# Mutating a minibinder at a phosphatase interface

The target was the tyrosine specific protein phosphatases domain-containing protein from Candidatus Jorgensenbacteria bacterium.

Target sequence: MTPTRTLHSKEPVFEYNQITENIFIGTNMCCQTHFDDDLIAQDVWADISLEGERLDMPFGVSYFGWLPVEDGLAPTDDQMKFGVAMLDQLIGMGKRLYVHCEHGHGRSPTLVAAYFIMKGDSVGDAIERIRKKRSMIHITPKQKKALERWYTHVNSE

Starting minibinder: MEKIVEEKLDNDFKTPEDYEKLMDKIKELMKKEGLDFKKELVGMAVVFGNEEDKTLIFIFKDGLIMEVDFKEKTILIERDR

Modelled complex:
């Protein structure tokens, strides 16, 4: 039986997926001492972390954002508004973004889904757009409820 | 804006150790004001110039904002009221 080794970063499996032209989602291995050179080589200059357990070392990026969220939980309504606005602004400037938490399974996909919802997706379609590119994502019930509230907020004005 | 804290930085922002010292300083300053950094934090805005012009902006609940200016070597905490 092979336990997951995601609990400690000394044996890094740096992995990520490109979700759209501008958006990458992956693990926190981007940013342990400085921003990863392979991401920079792909013209990724923005690091957006939802990992509440630690703060990145963003040396080398042009843009850094941090929305600390506890593992398994959703961004608060304020964090959702701030995070989506930050993504929208950077993407509108033509930037490529690396959006992550610890494993890139829940918290960061939730924020990216919220961005897609703001652009017109349903909750289901936003999640599936991400899952097609990063199949192991796992949106918790709390995260899904937050996306449903976000959907209602965006569409109820 | 109501100024709550104005403090000088005593270190640069070039190494992981500088970063850790900054975060400890920020948590200490907020604690003196009866605030828990993690409970109050909404997020951090990304503001970059060249290395000497870096500014970190932290957005907290209830209109509280912190600016860390590495050129002026200052930490400023304000509340929008």
């Amino acid at each position: 039986m092979t336990p997951t080794r995601t609990l400690h970063s000394k044996e890094p499996v740096f992995e990520y997926n490109q979700i759209t032209e501008n958006i990458f989602i992956g693990t926190n291995m981007c940013c342990q001492t400085h921003f990863d050179d392979d991401l920079i080589a792909q013209d990724v200059w923005a690091d957006i972390s939802l990992e509440g357990e630690r703060l990145d070392m963003p040396f080398g990026v042009s843009y850094f954002g941090w929305l600390p969220v506890e593992d398994g939980l959703a961004p608060t309504d304020d964090q959702m508004k701030f995070g989506v606005a930050m993504l929208d602004q950077l993407i509108g400037m033509g930037k490529r973004l690396y959006v992550h938490c610890e494993h890139g399974h829940g918290r960061s996909p939730t924020l990216v889904a919220a961005y897609f919802i703001m652009k017109g997706d349903s909750v289901g379609d936003a999640i599936e757009r991400i899952r097609k590119k990063r199949s192991m994502i796992h949106i918790t019930p709390k995260q899904k409820k937050a996306l449903e509230r976000w959907y209602t907020h965006v569409n109820s004005e | 804006m109501e100024k709550i804290v104005e403090e000088k930085l005593d270190n640069d922002f070039k190494t992981p150790e500088d970063y850790e010292k900054l975060m400890d300083k920020i948590k200490e300053l907020m604690k003196k004001e009866g605030l828990d950094f993690k409970k109050e934090l909404v997020g951090m805005a990304v503001v970059f110039g060249n290395e000497e012009d870096k500014t970190l902006i932290f957005i907290f609940k209830d209109g509280l904002i912190m600016e860390v200016d590495f050129k002026e070597k200052t930490i400023l905490i304000e509340r929008d009221r």

All structures and outcomes here were computed, not measured in an assay.

## Strand 2 and the binder's loops

The first variant changed the binder's glycine 43 to arginine. This strand 2 glycine lay in light contact with the target's Trp66, Leu67 and Phe82. The predicted verdict was a loss, so the starting design remained the current lead. The variant could not be placed reliably on the target, perhaps because a long, charged side chain had no room among those hydrophobic residues.

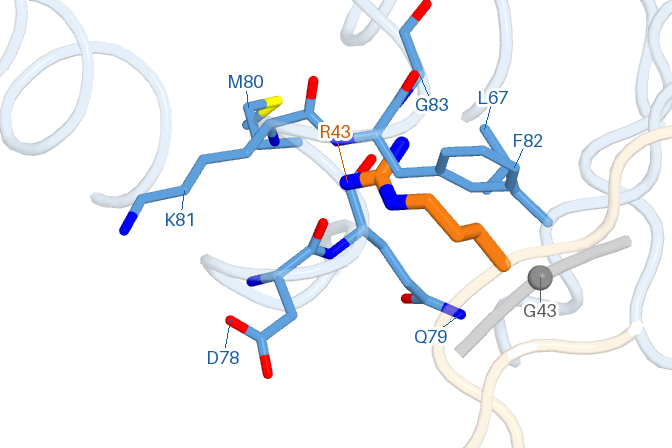
Glycine 43 to arginine, overlaid on the earlier pose near the target's Leu67, Gln79 and Phe82, with the old residue gray, the new one orange and the target blue. The close-ups each come from a single predicted structure, whose polar contacts are dashed; a bond that most other predictions lack is treated as absent in the text.

Next came threonine 15 to serine, at a binder loop position that grazed the target's Phe59. In the prediction, this mutant looked like a wash and was set aside. Serine grazed Phe59 too, suggesting that the methyl group mattered little. Elsewhere, the binder's Met23 and Phe37 lost contact with the target's Leu55 and Trp66, respectively.

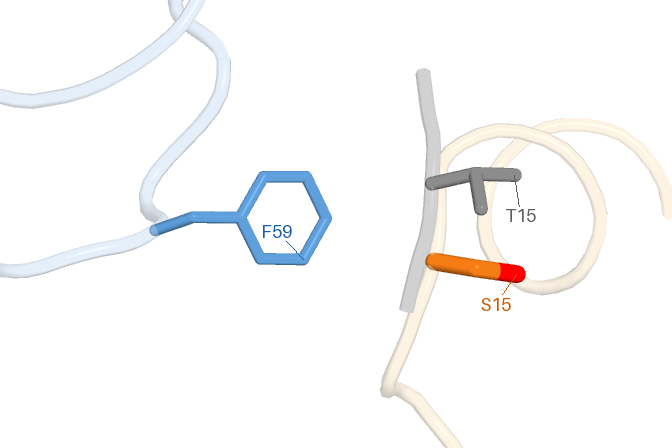
Threonine 15 to serine beside the target's Phe59.

Isoleucine 65 to valine shortened a strand 4 residue that had no consistent contact with the target. The computed binding call was no change, and isoleucine stayed. Valine made no steady contact either, and probably served equally well in the strand.

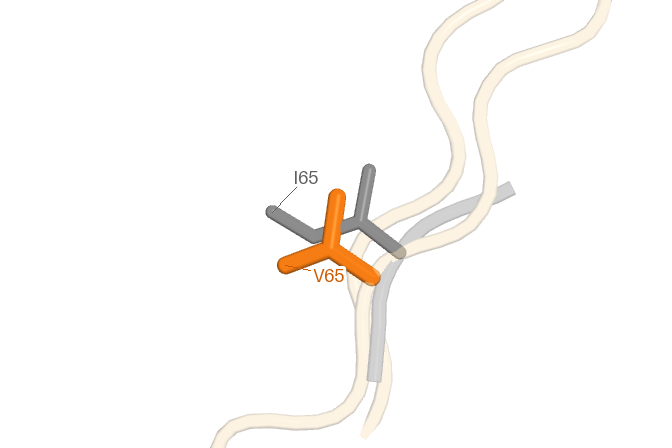
Isoleucine 65 to valine, with no target residue near enough to draw.

Phenylalanine 37 to threonine replaced a binder loop ring that rested against the target's Trp66. The modelled verdict was a loss, and the lead was unchanged. No dependable binding arrangement emerged. The Trp66 contact had already disappeared once without penalty, so the ring may also have supported the binder's own fold.

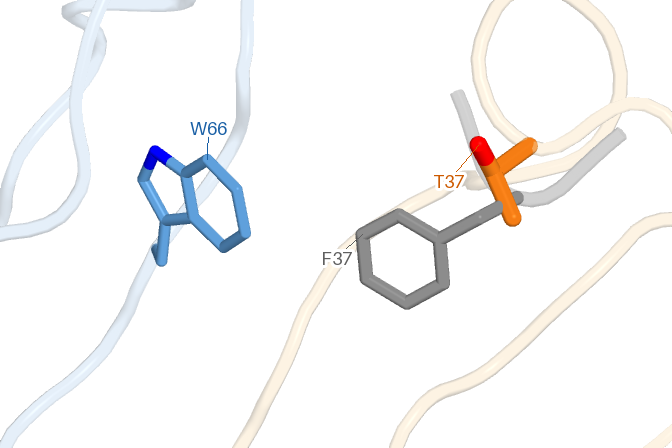
Phenylalanine 37 to threonine, overlaid on the earlier pose beside the target's Trp66.

Glycine 49 to leucine added a side chain in strand 2, where glycine had no steady target contact. This mutant looked like an improvement in predicted binding and became the current lead. Leucine did not engage the target either, and the binder's Met23 and Phe37 again lost their contacts. The contacts did not explain the gain, although replacing a flexible glycine may have steadied the strand.

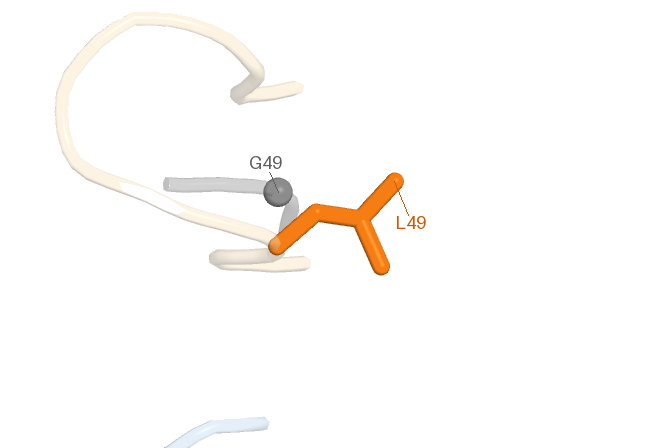
Glycine 49 to leucine, with no target residue within drawing range.

On this background, phenylalanine 13 to isoleucine altered a binder loop residue that brushed the target's Phe59. The predicted binding call was a loss, so phenylalanine was retained. Isoleucine no longer held that contact, and the binder's Val47 came away from the target's Tyr63. The ring's longer reach may have helped position the loop.

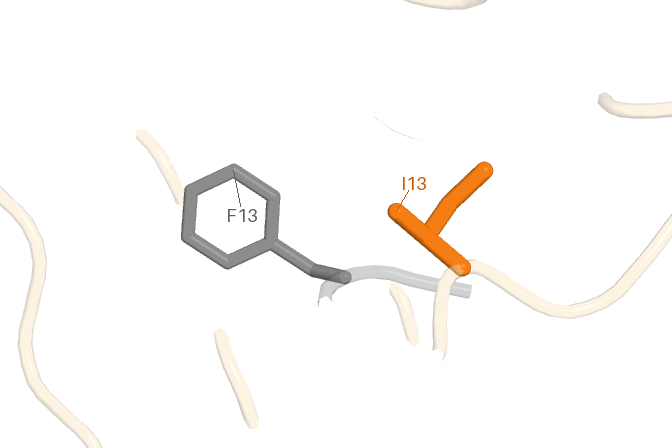
Phenylalanine 13 to isoleucine, shown without target residues because none lay close enough.

## The middle of strand 2

The binder's valine 42 was changed to serine. Valine sat against Asp78, Gln79 and Phe82 of a target helix, and its backbone hydrogen-bonded to Gln79. The computed verdict was a loss, and the variant was dropped. The binder adopted a different pose, with Ser42 making no steady target contact. Valine's two methyl groups had probably anchored this end of the strand.

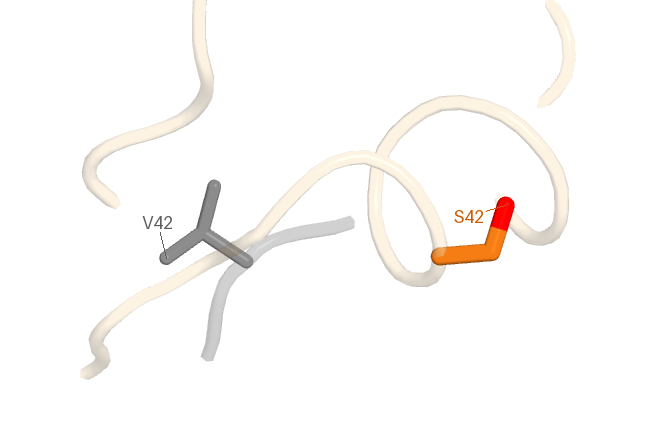
Valine 42 to serine, with the earlier binder overlaid on the new pose and no target residue in range.

Valine 42 to threonine kept the branched shape facing the same three target residues, exchanging one methyl for a hydroxyl. This mutant looked like a large step backward in the prediction, and Val42 stayed. Its position on the target was uncertain. Together, the two variants suggested that this site needed nonpolar character and that shape alone was insufficient.

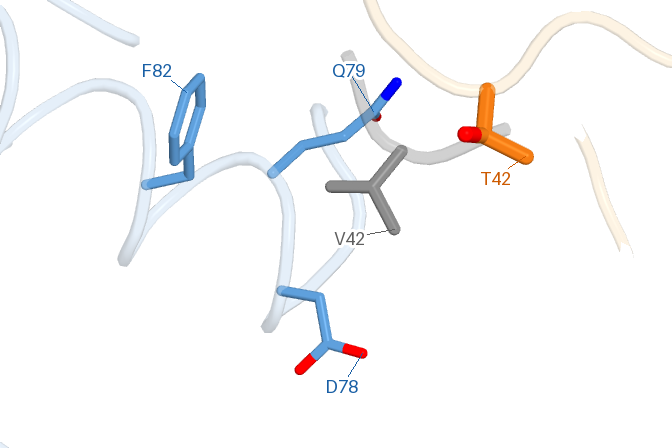
Valine 42 to threonine near the target's Asp78, Gln79 and Phe82.

Alanine 45 to aspartate introduced a charge where the binder lightly touched the target's Phe64, Gly65, Phe82 and Met86. The predicted binding call was a large loss, leaving the lead as it was. No reliable pose was found. A carboxylate buried in this greasy patch would probably have shed its water without finding a compensating partner.

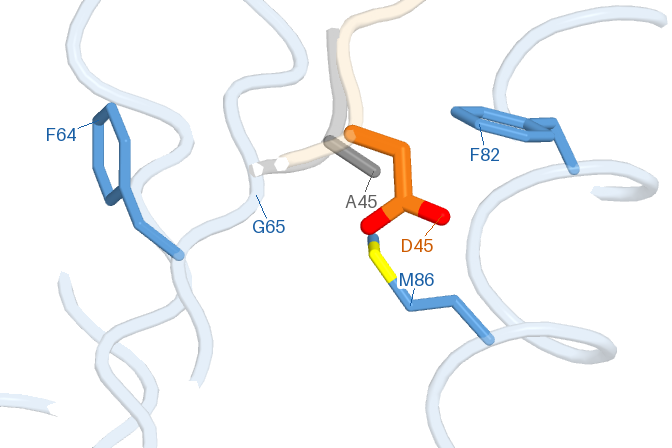
Alanine 45 to aspartate among the target's Phe64, Gly65, Phe82 and Met86.

Valine 46 to threonine altered a binder residue that both packed against the target's Phe64 and shared a backbone hydrogen bond with it. The modelled verdict was a loss, and valine was kept. The hydrogen bond survived, but the packing did not. The binder's Phe48 gained contact with the target's Tyr63 but lost its backbone bond to Ser62, while the binder's Tyr19 and Val47 left the target's Leu55 and Tyr63, respectively. A hydroxyl apparently suited the aromatic neighbor poorly, loosening the pairing between binder and target strands.

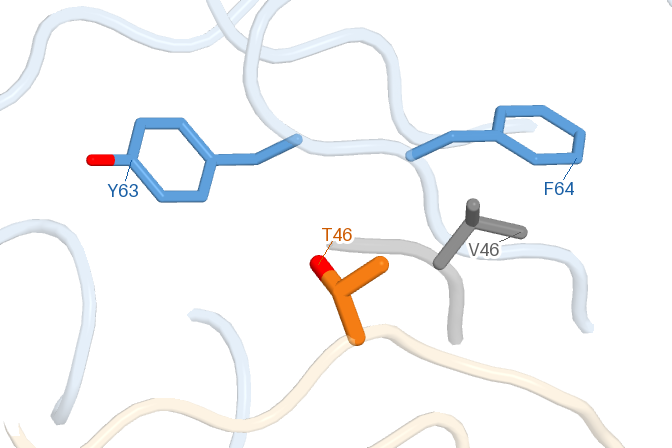
Valine 46 to threonine beside the target's Tyr63 and Phe64.

## Helix 1 and the binder's sheet

One variant combined phenylalanine 13 to tyrosine with proline 16 to valine. The binder's Phe13 skimmed the target's Phe59, and Pro16, in helix 1, lay against the target's Met57. The double mutant looked like a step backward in predicted binding and was discarded. It had no trustworthy pose. The added hydroxyl or the loss of proline's rigidity could have been responsible, but their effects could not be separated.

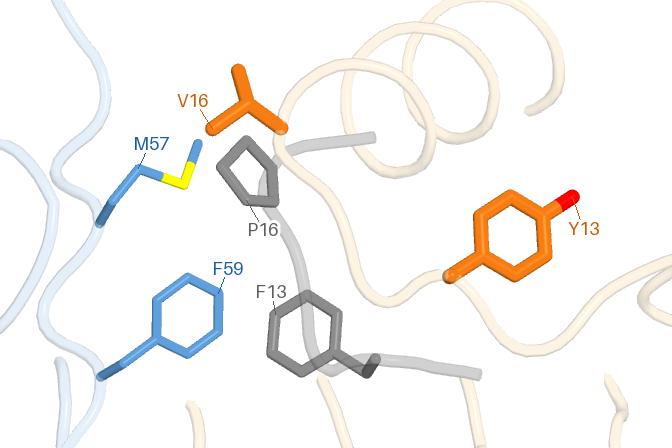
Phenylalanine 13 to tyrosine and proline 16 to valine near the target's Met57 and Phe59.

Glycine 43 to serine was paired with methionine 44 to histidine. Glycine lightly touched the target's Trp66, Leu67, Pro68 and Phe82, while methionine packed against Phe64 and Trp66 and made a backbone hydrogen bond with the latter. The computed binding call was a loss, and neither mutation was kept. The pose shifted, neither new residue held a steady contact, and the binder's Pro16, Tyr19 and Val42 lost the target's Met57, Leu55 and Asp78, respectively. Crowding at position 43, polarity at 44, or both may have unseated the strand.

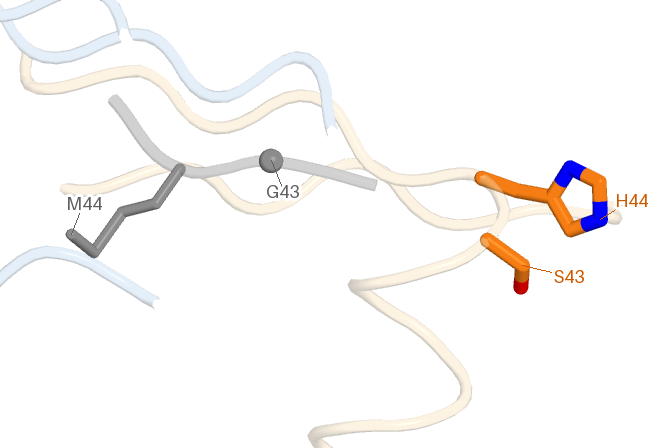
Glycine 43 to serine and methionine 44 to histidine, with the earlier binder overlaid on the new pose and no target residue in range.

Lysine 14 to isoleucine was tried with methionine 23 to leucine. The binder's Lys14 just reached the target's Phe59, whereas Met23 had no steady contact in the current lead. The predicted verdict was a loss, so the lead stood. Ile14 still brushed Phe59, and Leu23 grazed the target's Leu55. These faint contacts did not account for the result or implicate either mutation.

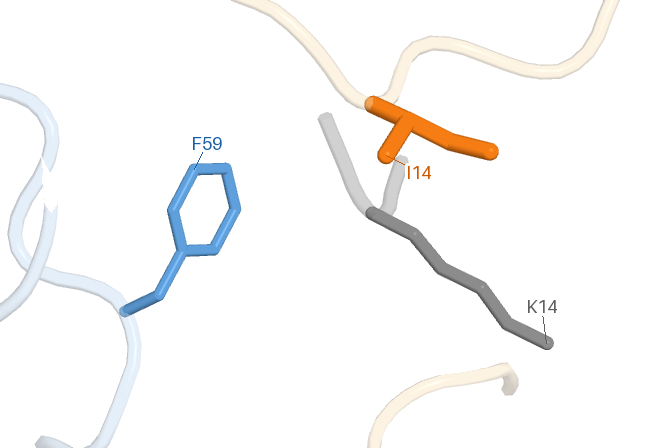
Lysine 14 to isoleucine beside the target's Phe59.

Alanine 45 to phenylalanine came together with isoleucine 59 to alanine. The binder's Ala45 only skimmed the target's Phe64, Gly65, Phe82 and Met86, while its Ile59, on strand 3, packed against Phe82. This mutant looked like an improvement in the prediction, and both mutations entered the current lead. Phe45 packed against the target's Tyr63, Phe64, Met86 and Leu90, and Ala59 retained the Phe82 contact. The ring plausibly filled the hydrophobic patch that had disfavored aspartate, with the smaller residue 59 making room, but neither mutation was tested alone.

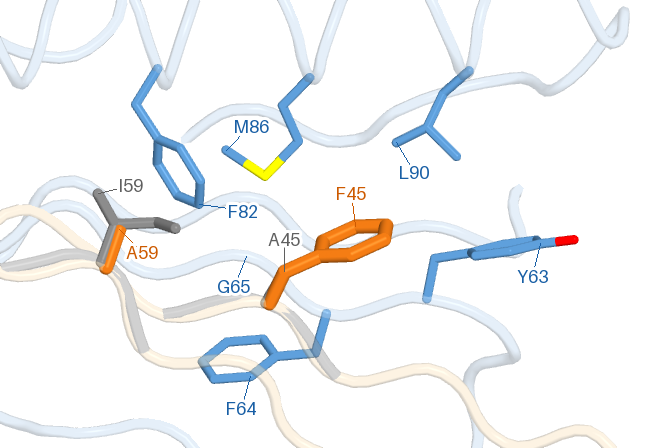
Alanine 45 to phenylalanine and isoleucine 59 to alanine near the target's Tyr63, Phe64, Phe82, Met86 and Leu90.

## Around the target's Leu55 to Ser62 loop

Tyrosine 19 to phenylalanine removed a hydroxyl from a helix 1 residue that lay against the target's Leu55, Met57 and Pro58. The predicted binding call was a large gain, and this variant became the current lead. Phe19 kept all three partners and added the target's Phe59. Without a polar group to accommodate, the ring probably settled more snugly into this hydrophobic loop.

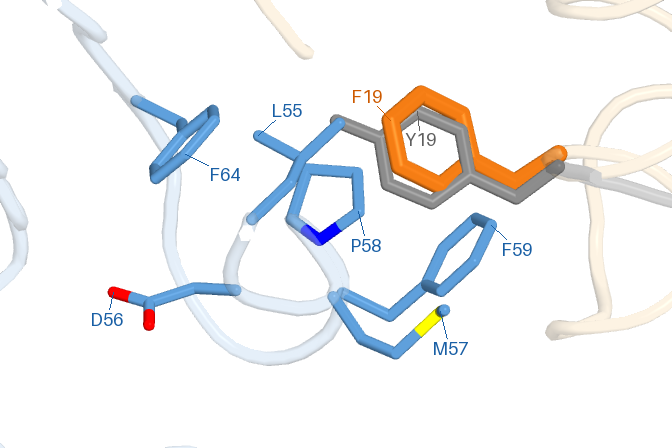
Tyrosine 19 to phenylalanine beside the target's Leu55, Met57, Pro58 and Phe59.

Phenylalanine 48 to glycine removed a binder side chain that packed against the target's Pro58, Phe59 and Ser62, at a residue also backbone-bonded to Ser62. The computed verdict was neutral, and Phe48 was retained. Glycine preserved only the hydrogen bond. The binder's Pro16, Phe19 and Met23 gained contacts with the target's Phe59, Phe64 and Leu55, respectively, although Phe19 left Pro58. This repacking of helix 1 may have compensated for the missing ring.

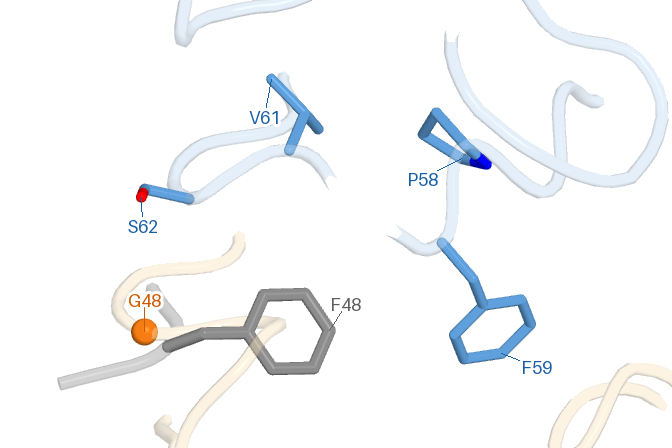
Phenylalanine 48 to glycine near the target's Pro58, Phe59, Val61 and Ser62.

Asparagine 50 to lysine changed a strand 2 residue with no consistent target contact. In the prediction, the mutant looked like a large step backward, so asparagine stayed. Lysine made no steady contact either. The binder's Pro16 gained the target's Phe59, and its Phe45 lost the target's Phe64. These changes hardly explained so large an effect, which may have arisen within the binder itself.

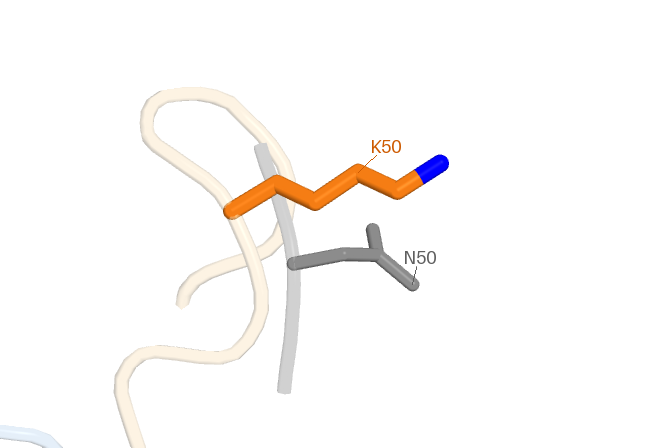
Asparagine 50 to lysine, with no target residue close enough to show.

Phenylalanine 48 to leucine placed a branched side chain where the ring had met the target's Pro58, Phe59 and Ser62. The modelled binding call was a large loss, and the lead was unchanged. Leucine kept the backbone bond to Ser62 but packed only against Pro58. The binder's Phe13 and Pro16 picked up the target's Pro58 and Phe59, respectively, while its Phe45 lost Phe64. Since glycine had been tolerated, lost ring contacts alone were an unlikely cause. Leucine may have fitted awkwardly while blocking the repacking that glycine allowed.

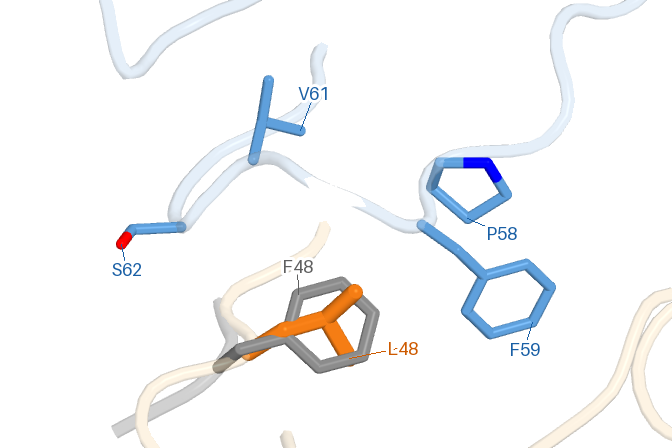
Phenylalanine 48 to leucine near the target's Pro58, Phe59, Val61 and Ser62.

Phenylalanine 19 to leucine replaced the binder ring that spanned the target's Leu55, Met57, Pro58 and Phe59. The predicted verdict was a loss, and phenylalanine was kept. Leucine reached only Leu55 and Met57. Taken with the tyrosine result, this suggested that the site favored a side chain both broad and nonpolar.

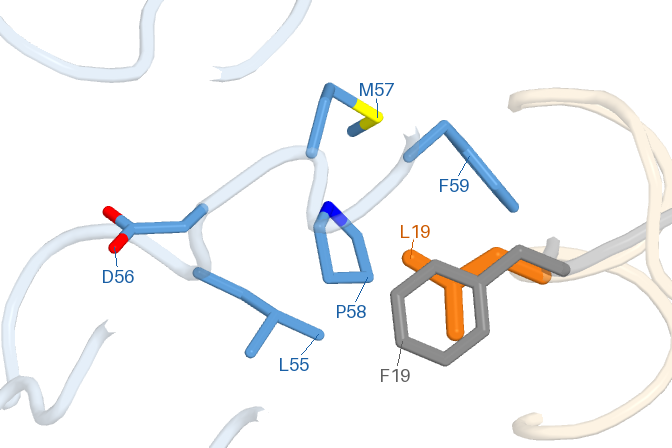
Phenylalanine 19 to leucine beside the target's Leu55, Met57, Pro58 and Phe59.

## The interface as a whole

The best design carried glycine 49 to leucine, alanine 45 to phenylalanine, isoleucine 59 to alanine and tyrosine 19 to phenylalanine. It was predicted to bind far better than the starting design, with a confidently modelled interface.

Final sequence: MEKIVEEKLDNDFKTPEDFEKLMDKIKELMKKEGLDFKKELVGMFVVFLNEEDKTLIFAFKDGLIMEVDFKEKTILIERDR

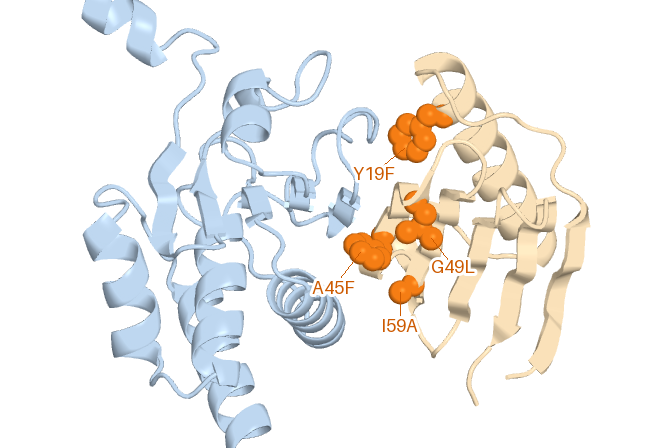
The final complex, with the target pale blue, the binder pale orange and the mutated side chains as orange spheres.

The predictions favored a binder strand paired with the target's edge, through backbone hydrogen bonds from binder residues 44, 46 and 48 to the target's Trp66, Phe64 and Ser62. Along that strand, they favored nonpolar valines at 42 and 46, with Gly43 and Met44 left in place. Phe45, accompanied by Ala59, suited the hydrophobic patch around the target's Met86 and Leu90.

Against the target's Leu55 to Phe59 loop, the preferred binder residue was Phe19, supported by Phe13 and Pro16. Position 48 accepted phenylalanine or glycine, but not leucine. The binder's Phe37, Leu49 and Asn50 were also favored despite lacking steady target contacts in the final design. Above all, the predictions argued against hydroxyls at binder positions 19, 42 and 46, and against charged side chains at 43 and 45.